# Minibinder design against Nodulation protein L

Target, Nodulation protein L from *Rhizobium meliloti*: MTRTQKEKMLAGEMYNAADPEIQADLLAAGAWLKRYNSTLGDSAEQWHLFLREGLGEVGPGAVIRPPFHCDYGFNISIGAHAYMNFNCVILDVAKVTIGDGTAIGPAVQIYTADHPDDPEQRQAGLQLGRPVRIGKHVWIGGGAIILPGVTIGDHAVVGAGSVVTRDVPPGAKVMGSPARVRG

Starting binder: MTESEKYMADFLARPQGILEDLPPATREQPGQDMVIYLYFWAQTQPEELQERARQAAEKIRAYLEEKRQ

Modelled complex:
């Protein structure tokens, strides 16, 4: 059976980002983002309705303050009463899960997109994604960067401006670039 | 009571606890985010929890003001 490039992307396999179906999905997300980001002065209830249109899964009471940016939207799951402040970026070529009650400060960047080490594969437009999992009741300070493949356990605290390069145990408090556990 | 409800009850009772382990210079922004988080969280809650959220927000503001002194 021949798998489409989108099926490869969703399966976490190497895929060609230049594929017409994937490019169409990027344009559709861009159109949704334009509408979402035009709601800056509206209510959280209005933002929530748009989130349910554009994202994969949206729990009750979830809030993302615009402006917001993502690649596709459909790979993003945000849990009940989770909160993201404005200017956040999620590169969701692979699944990004944000658990219930998690609070994310402004200008936080979550990356799932990665590239092959082989220069010929990069020039051919090949890409892969590594999912990011953020647990329940996590506190992420503004300006933090979460790298591909990272799992952040429930109740963890990530200090502002941290670059999280590896998994954070449940309840741990980390900060710095690269982020390290702090007592 | 669910795990999430238990977590929120503990947080509402002593919200500044999360900030206390952070370096003092880095507390202001996350403290302000907690206040905004509580505002949105409370909107879908019963009146009793809305009052507790308001009290928790005041505790955070007082904590941040104390730090400035």
């Amino acid at each position: 059976m021949t798998r489409t490039q989108k099926e490869k992307m969703l399966a976490g396999e190497m895929y060609n980002a230049a594929d017409p179906e994937i490019q169409a999905d990027l344009l559709a997300a861009g159109a949704w983002l334009k509408r979402y980001n035009s709601t800056l002065g509206d209510s959280a209830e209005q933002w929530h309705l748009f989130l349910r249109e554009g994202l994969g899964e949206v729990g009750p009471g979830a809030v993302i303050r615009p402006p917001f940016h993502c690649d596709y939207g459909f790979n993003i799951s945000i849990g009940a009463h989770a909160y993201m402040n404005f200017n956040c970026v999620i590169l969701d070529v692979a699944k990004v899960t944000i658990g219930d009650g998690t609070a994310i400060g402004p200008a936080v960047q979550i990356y799932t997109a990665d590239h092959p080490d082989d220069p010929e594969q990069r020039q051919a437009g090949l890409q892969l994604g590594r999912p990011v999992r953020i647990g329940k009741h996590v506190w992420i300070g503004g300006g933090a960067i979460i790298l591909p493949g990272v799992t952040i356990g429930d109740h963890a605290v990530v200090g502002a401006g941290s670059v999280v390069t590896r998994d954070v145990p449940p309840g741990a408090k980390v900060m710095g670039s690269p982020a390290r556990v702090r007592g | 009571m669910t795990e999430s409800e238990k977590y929120m009850a503990d947080f509402l009772a002593r919200p500044q606890g999360i900030l206390e382990d952070l370096p003092p210079a880095t507390r202001e922004q996350p403290g302000q985010d907690m206040v905004i988080y509580l505002y949105f969280w409370a909107q879908t809650q019963p009146e009793e929890l809305q009052e507790r959220a308001r009290q928790a927000a005041e505790k955070i503001r007082a904590y941040l003001e104390e730090k400035r002194q």

Nothing here was measured; all structures and outcomes are predictions.

## 1. D33→G

In the D33→G variant, predicted recognition of the target was far poorer than in the starting design, which remained the current lead. Binder D33, in helix 3, had hydrogen-bonded to target N85; the variant could not be placed reliably. Glycine removed the side chain and may also have loosened the helix.

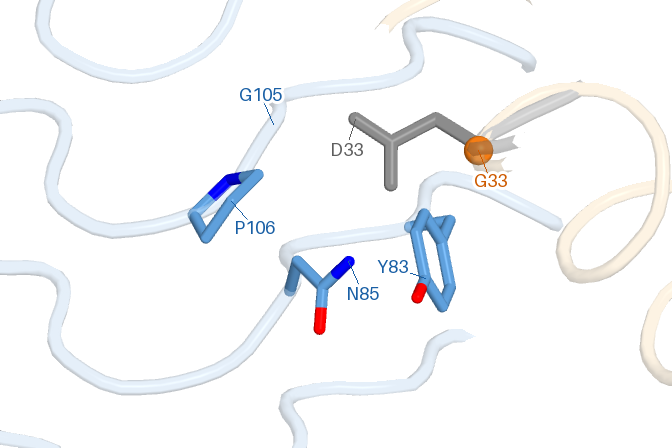
D33→G overlaid on the earlier pose near target N85 and G105, with the old side chain gray, the new residue orange and target residues blue. Dashes in these pictures mark polar contacts in a single prediction; some don't hold up in repeat predictions, and the text doesn't count them.

## 2. T26→D/I36→E/Y39→H

T26→D/I36→E/Y39→H yielded a binder predicted to grip the target more firmly, and it became the current lead. In helix 3, E36 kept isoleucine's contact with target Y83 and added a salt bridge to target R65. Position 26 still only grazed target M175, and position 39 still had no stable partner. The charge pairing was the likeliest contributor, though it was not tested alone.

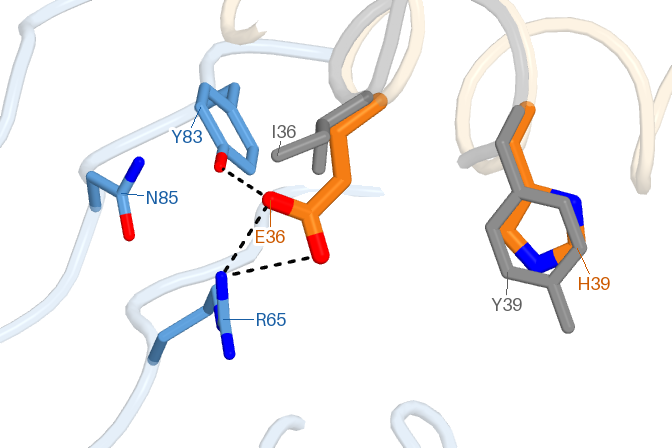
I36→E and Y39→H, with target R65, Y83 and N85.

## 3. T44→D

The predicted binding outlook for T44→D was strongly negative, and the current lead stayed. T44, in helix 3, had brushed target H81. Aspartate hydrogen-bonded to target S43 and the backbone of target E45, but lay against that glutamate's like charge. The binder shifted, its S4 and Y7 trading hydrogen bonds with target H137 and W139 for contacts with target H81. Repulsion and displacement probably outweighed the new bonds.

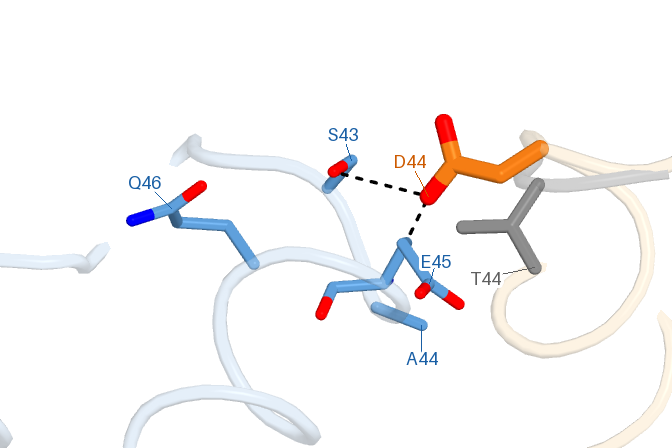
T44→D near target S43 and E45, with the old binder overlaid on the new pose.

## 4. D33→G

Given D33→G, this time in the updated lead, predicted binding dropped sharply, and the substitution was discarded. The hydrogen bond to target N85 vanished with nothing replacing it. Binder Q29 and E36 also lost contact with target P106 and Y83, respectively, suggesting that glycine unsettled the neighboring helical turns.

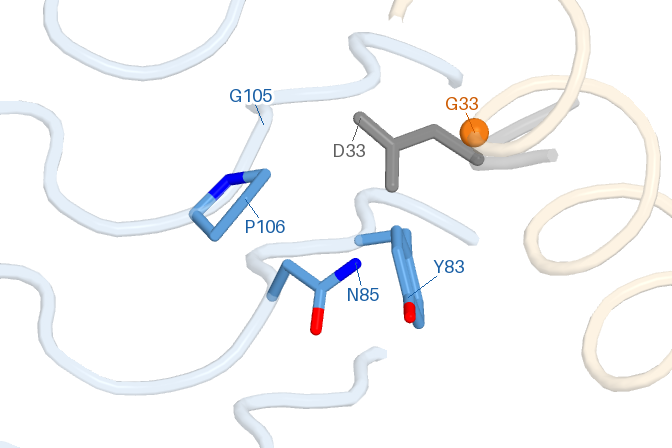
D33→G, with target Y83, N85, G105 and P106.

## 5. I18→F/L22→V/Q45→M

With I18→F/L22→V/Q45→M installed, the binder was predicted to be far inferior to the current lead and was set aside. I18, in helix 2, had nestled against target W139 and V157, while binder loop residues L22 and Q45 made only marginal contacts. Phenylalanine may have been too bulky, but no dependable pose emerged to show the cause.

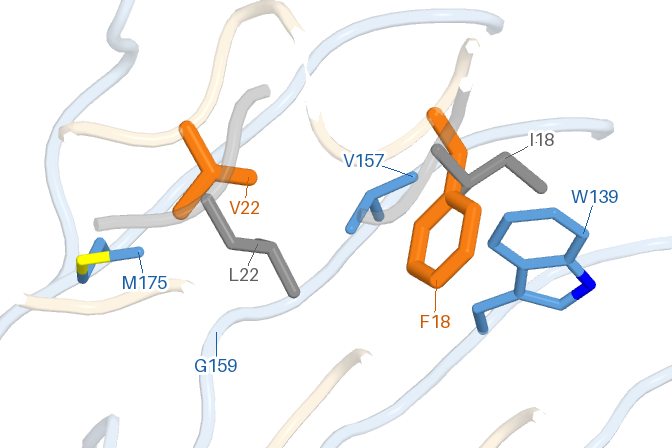
I18→F and L22→V, with target W139, V157 and M175.

## 6. D21→E/L22→K/T44→P

In the modelled complex, the D21→E/L22→K/T44→P variant bound less favorably than the current lead and was dropped. Lengthening binder loop residue 21 kept its charge but not its salt bridge to target K173. K22, like leucine, made only glancing contacts. P44 rested against target E45, and the binder shifted, losing helix 1's hydrogen bonds to target H137 and W139. The resemblance to T44→D suggested a role for position 44.

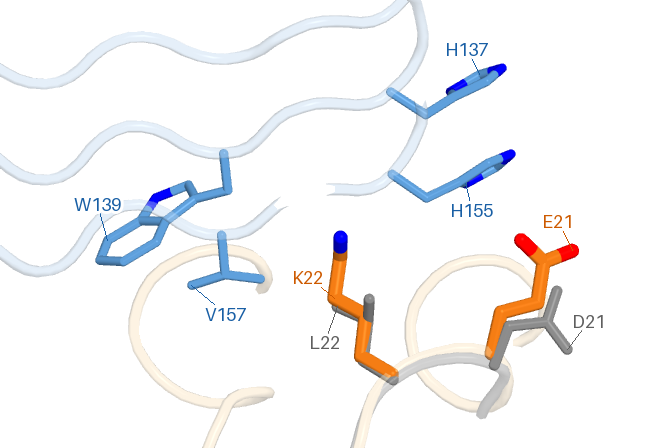
L22→K and D21→E near target H137, W139, H155 and V157, with the old binder overlaid on the new pose.

## 7. Y7→E

In the Y7→E variant, predicted recognition was far poorer than in the current lead, which was retained. Y7, in helix 1, had lain against target H137 and H155 and hydrogen-bonded to target W139. The variant's placement was uncertain; a charged, flexible glutamate presumably could not replace a ring among these aromatic neighbors.

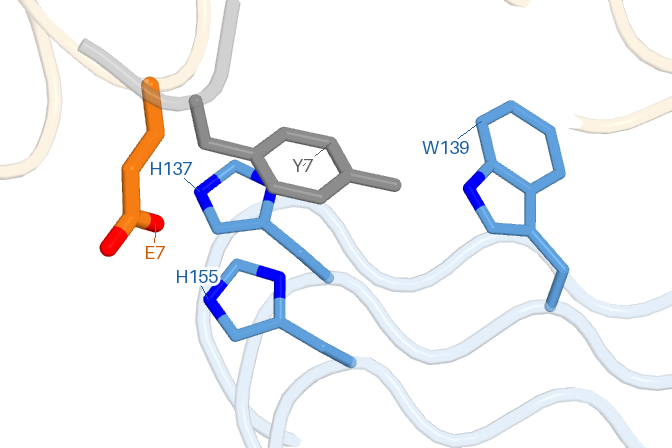
Y7→E, with target H137, W139 and H155.

## 8. F40→W

F40→W yielded a binder expected to grip far less firmly than the current lead, so F40 stayed. This helix 3 residue had fitted against target A44, W47, V63 and Y83. Tryptophan gave no trustworthy pose, perhaps because its double ring was too large for that hydrophobic patch.

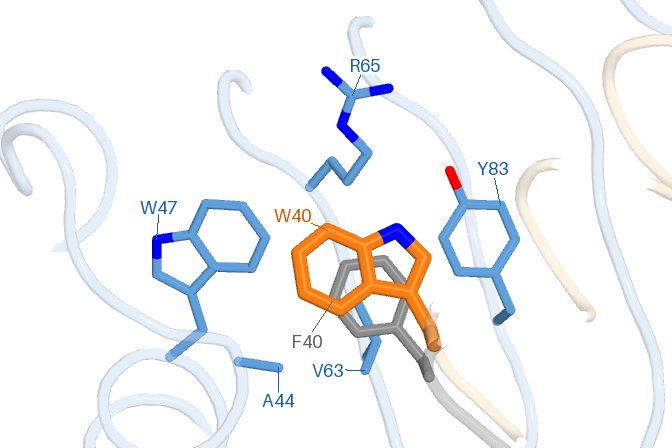
F40→W, with target A44, W47, V63, R65 and Y83.

## 9. P30→M

The predicted binding outlook for P30→M was positive, and the variant became the current lead. Proline had made no lasting contact, whereas methionine reached from helix 3 to target W139 and V157. Binder I18 gained a backbone hydrogen bond to target K173, although binder I18, D21 and Q29 each lost some packing. Covering more hydrophobic surface probably helped, as may removing a proline from the helix.

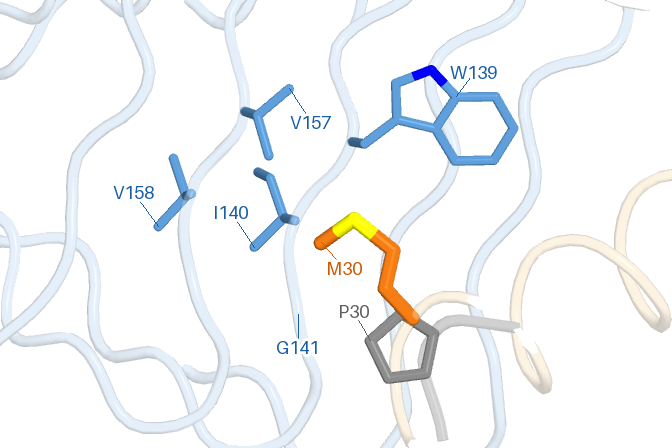
P30→M, with target W139, I140 and V157.

## 10. D26→E/M34→R/Q43→N

Given D26→E/M34→R/Q43→N, all in helix 3, computed binding fell steeply, and the current lead stood. Position 26 exchanged a hydrogen bond to the target A160 backbone for contact with target M175, and position 43 lost a faint contact. R34 still lay against target W139, but binder Y7 and F11 lost their interactions with that ring, and binder D33 its bond to target N85. Arginine's charge may have disturbed the hydrophobic cluster.

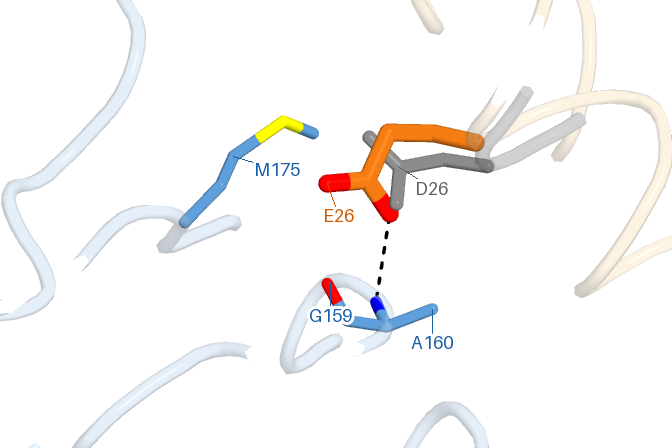
D26→E, with target G159, A160 and M175.

## 11. D21→K/M34→Y/Y37→R

With D21→K/M34→Y/Y37→R installed, the binder was predicted to be much inferior and was not kept. Binder D21 had made a backbone hydrogen bond with target R182, M34 had met target W139, and Y37 had spanned target Y83, G101, A103 and W139. Losing that central tyrosine was a plausible cause, but the variant lacked a reliable pose and the substitutions were not separated.

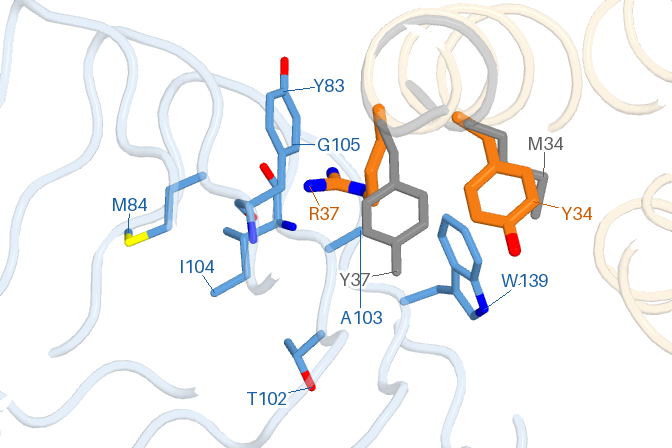
Y37→R and M34→Y overlaid on the earlier pose, with target Y83, A103 and W139.

## 12. T44→S

In the modelled complex, the T44→S variant bound about as favorably as the current lead, which kept T44. Serine skimmed target H81 as threonine had, and little changed elsewhere. A small, neutral hydroxyl side chain apparently sufficed at this end of helix 3.

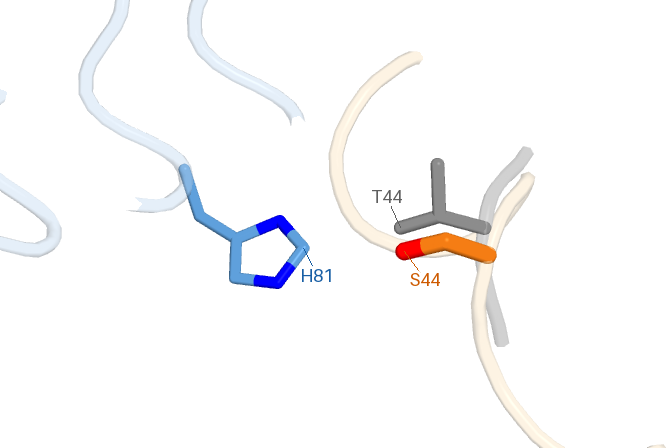
T44→S, with target H81.

## 13. E3→Y/D21→L/D26→P

In the E3→Y/D21→L/D26→P variant, predicted recognition was far poorer, leaving the current lead unchanged. Unlike glutamate, Y3 in helix 1 met target H155 and hydrogen-bonded to it. However, L21 lost the backbone hydrogen bond with target R182, and P26 lost the bond to target A160. Those losses, or proline's constraint on helix 3, may have outweighed the gain.

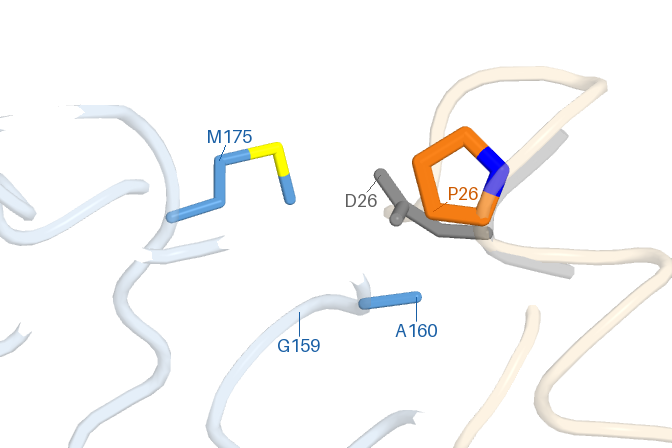
D26→P, with target G159, A160 and M175.

## 14. D26→M/Q29→E/D33→V

D26→M/Q29→E/D33→V yielded a binder predicted to grip more firmly, and it became the current lead. M26 traded a hydrogen bond for packing against target G159, A160 and M175. Where glutamine had hardly engaged, E29 met target G141 and A160 and hydrogen-bonded to the target G142 backbone. V33 settled against target G105, while binder E36 took over the bond to target N85. Closer packing along these glycine-rich loops probably helped, though no substitution was isolated.

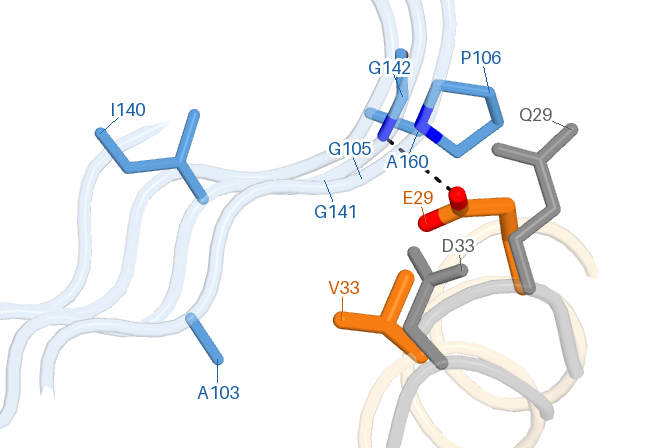
D33→V and Q29→E, with target G105, G141, G142 and A160.

## 15. G17→A/E29→Q/V33→D

The predicted binding outlook for G17→A/E29→Q/V33→D was negative, and the current lead stayed. A17, in helix 2, preserved the backbone hydrogen bond to target K173. Q29 kept the bond to target G142 but lost the packing around it, and D33 exchanged contact with target G105 for a bond to target N85. This suggested that hydrogen bonds alone served these loops less well than close packing.

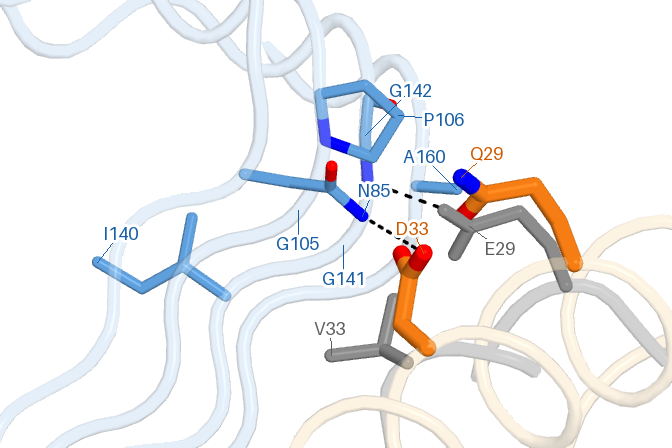
E29→Q and V33→D, with target N85, G105, G141 and G142.

## 16. G17→E/Y37→T/F40→Y

Given G17→E/Y37→T/F40→Y, predicted binding dropped far below the current lead's, and the variant was discarded. Binder positions 17, 18 and 20 all lost backbone hydrogen bonds to target K173, perhaps because glutamate reshaped that segment. The smaller T37 no longer reached target G101, and Y40 lost contact with target R65. Any of these could have contributed.

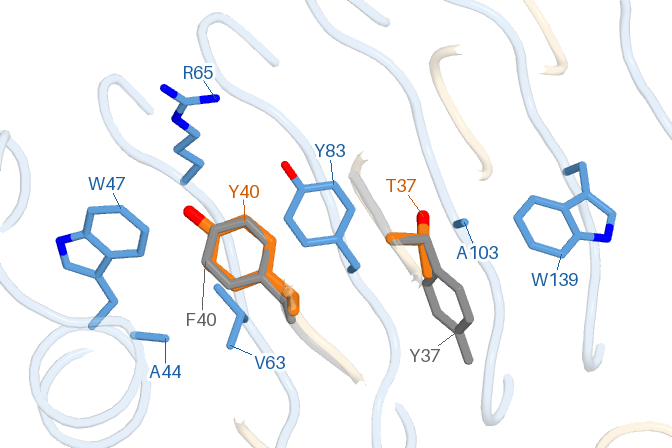
F40→Y and Y37→T, with target W47, R65, Y83 and W139.

## 17. D10→E/I18→A/P23→D

With D10→E/I18→A/P23→D installed, the binder was expected to be far inferior to the current lead and was not kept. Position 10 stayed unengaged. A18 lost isoleucine's contacts with target W139, V157 and K173, while loop residue 23 swapped packing against target M175 for a salt bridge to target R182. Binder G17 and E36 also lost hydrogen bonds. The new charge pair apparently could not compensate.

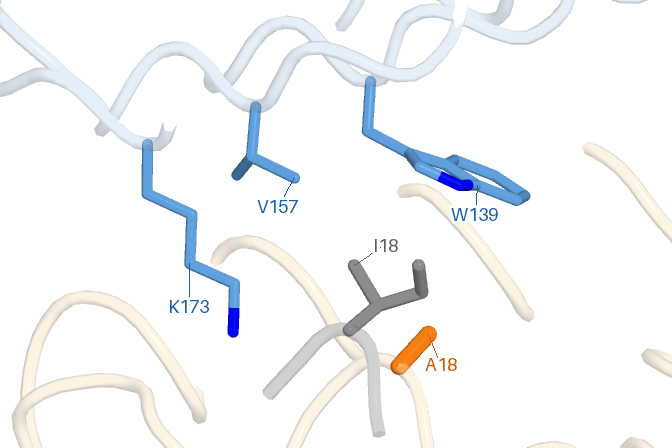
I18→A, with target W139, V157 and K173.

## Final design

The best design was variant 14, predicted to bind far better than the start. It carried T26→M/Q29→E/P30→M/D33→V/I36→E/Y39→H.

Final sequence: MTESEKYMADFLARPQGILEDLPPAMREEMGQVMVEYLHFWAQTQPEELQERARQAAEKIRAYLEEKRQ

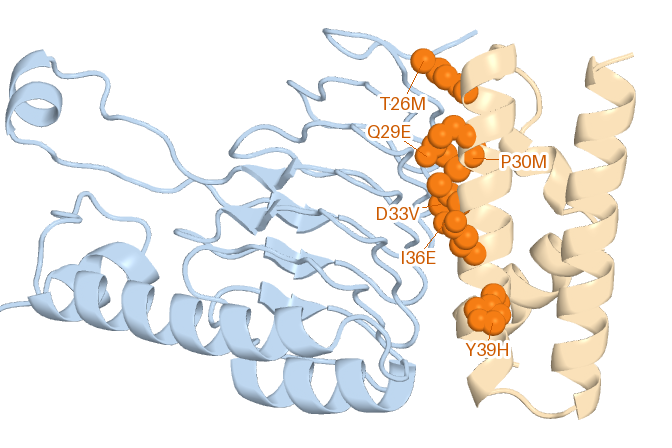
The final complex, with the target pale blue, the binder pale orange and side chains differing from the start as orange spheres.

## What this target wants

The predictions favored a hydrophobic cluster around target W139, supplied by binder F11, I18, M30, M34 and Y37, with binder Y7 adding a hydrogen bond. Single substitutions supported tyrosine at 7, methionine at 30 and phenylalanine at 40, the last against target W47 and Y83.

Along the target's glycine-rich loops, they favored binder M26, E29 and V33 as a set. Binder E36 suited the region of target R65, Y83 and N85, and a small residue at 17 preserved backbone bonding to target K173.

The predictions disfavored glycine at binder position 33, glutamate at 7, tryptophan at 40 and aspartate at 44, where threonine or serine served equally. Less certainly, because substitutions came together, they argued against resizing I18, replacing Y37, arginine at 34, and proline at 26 or 44.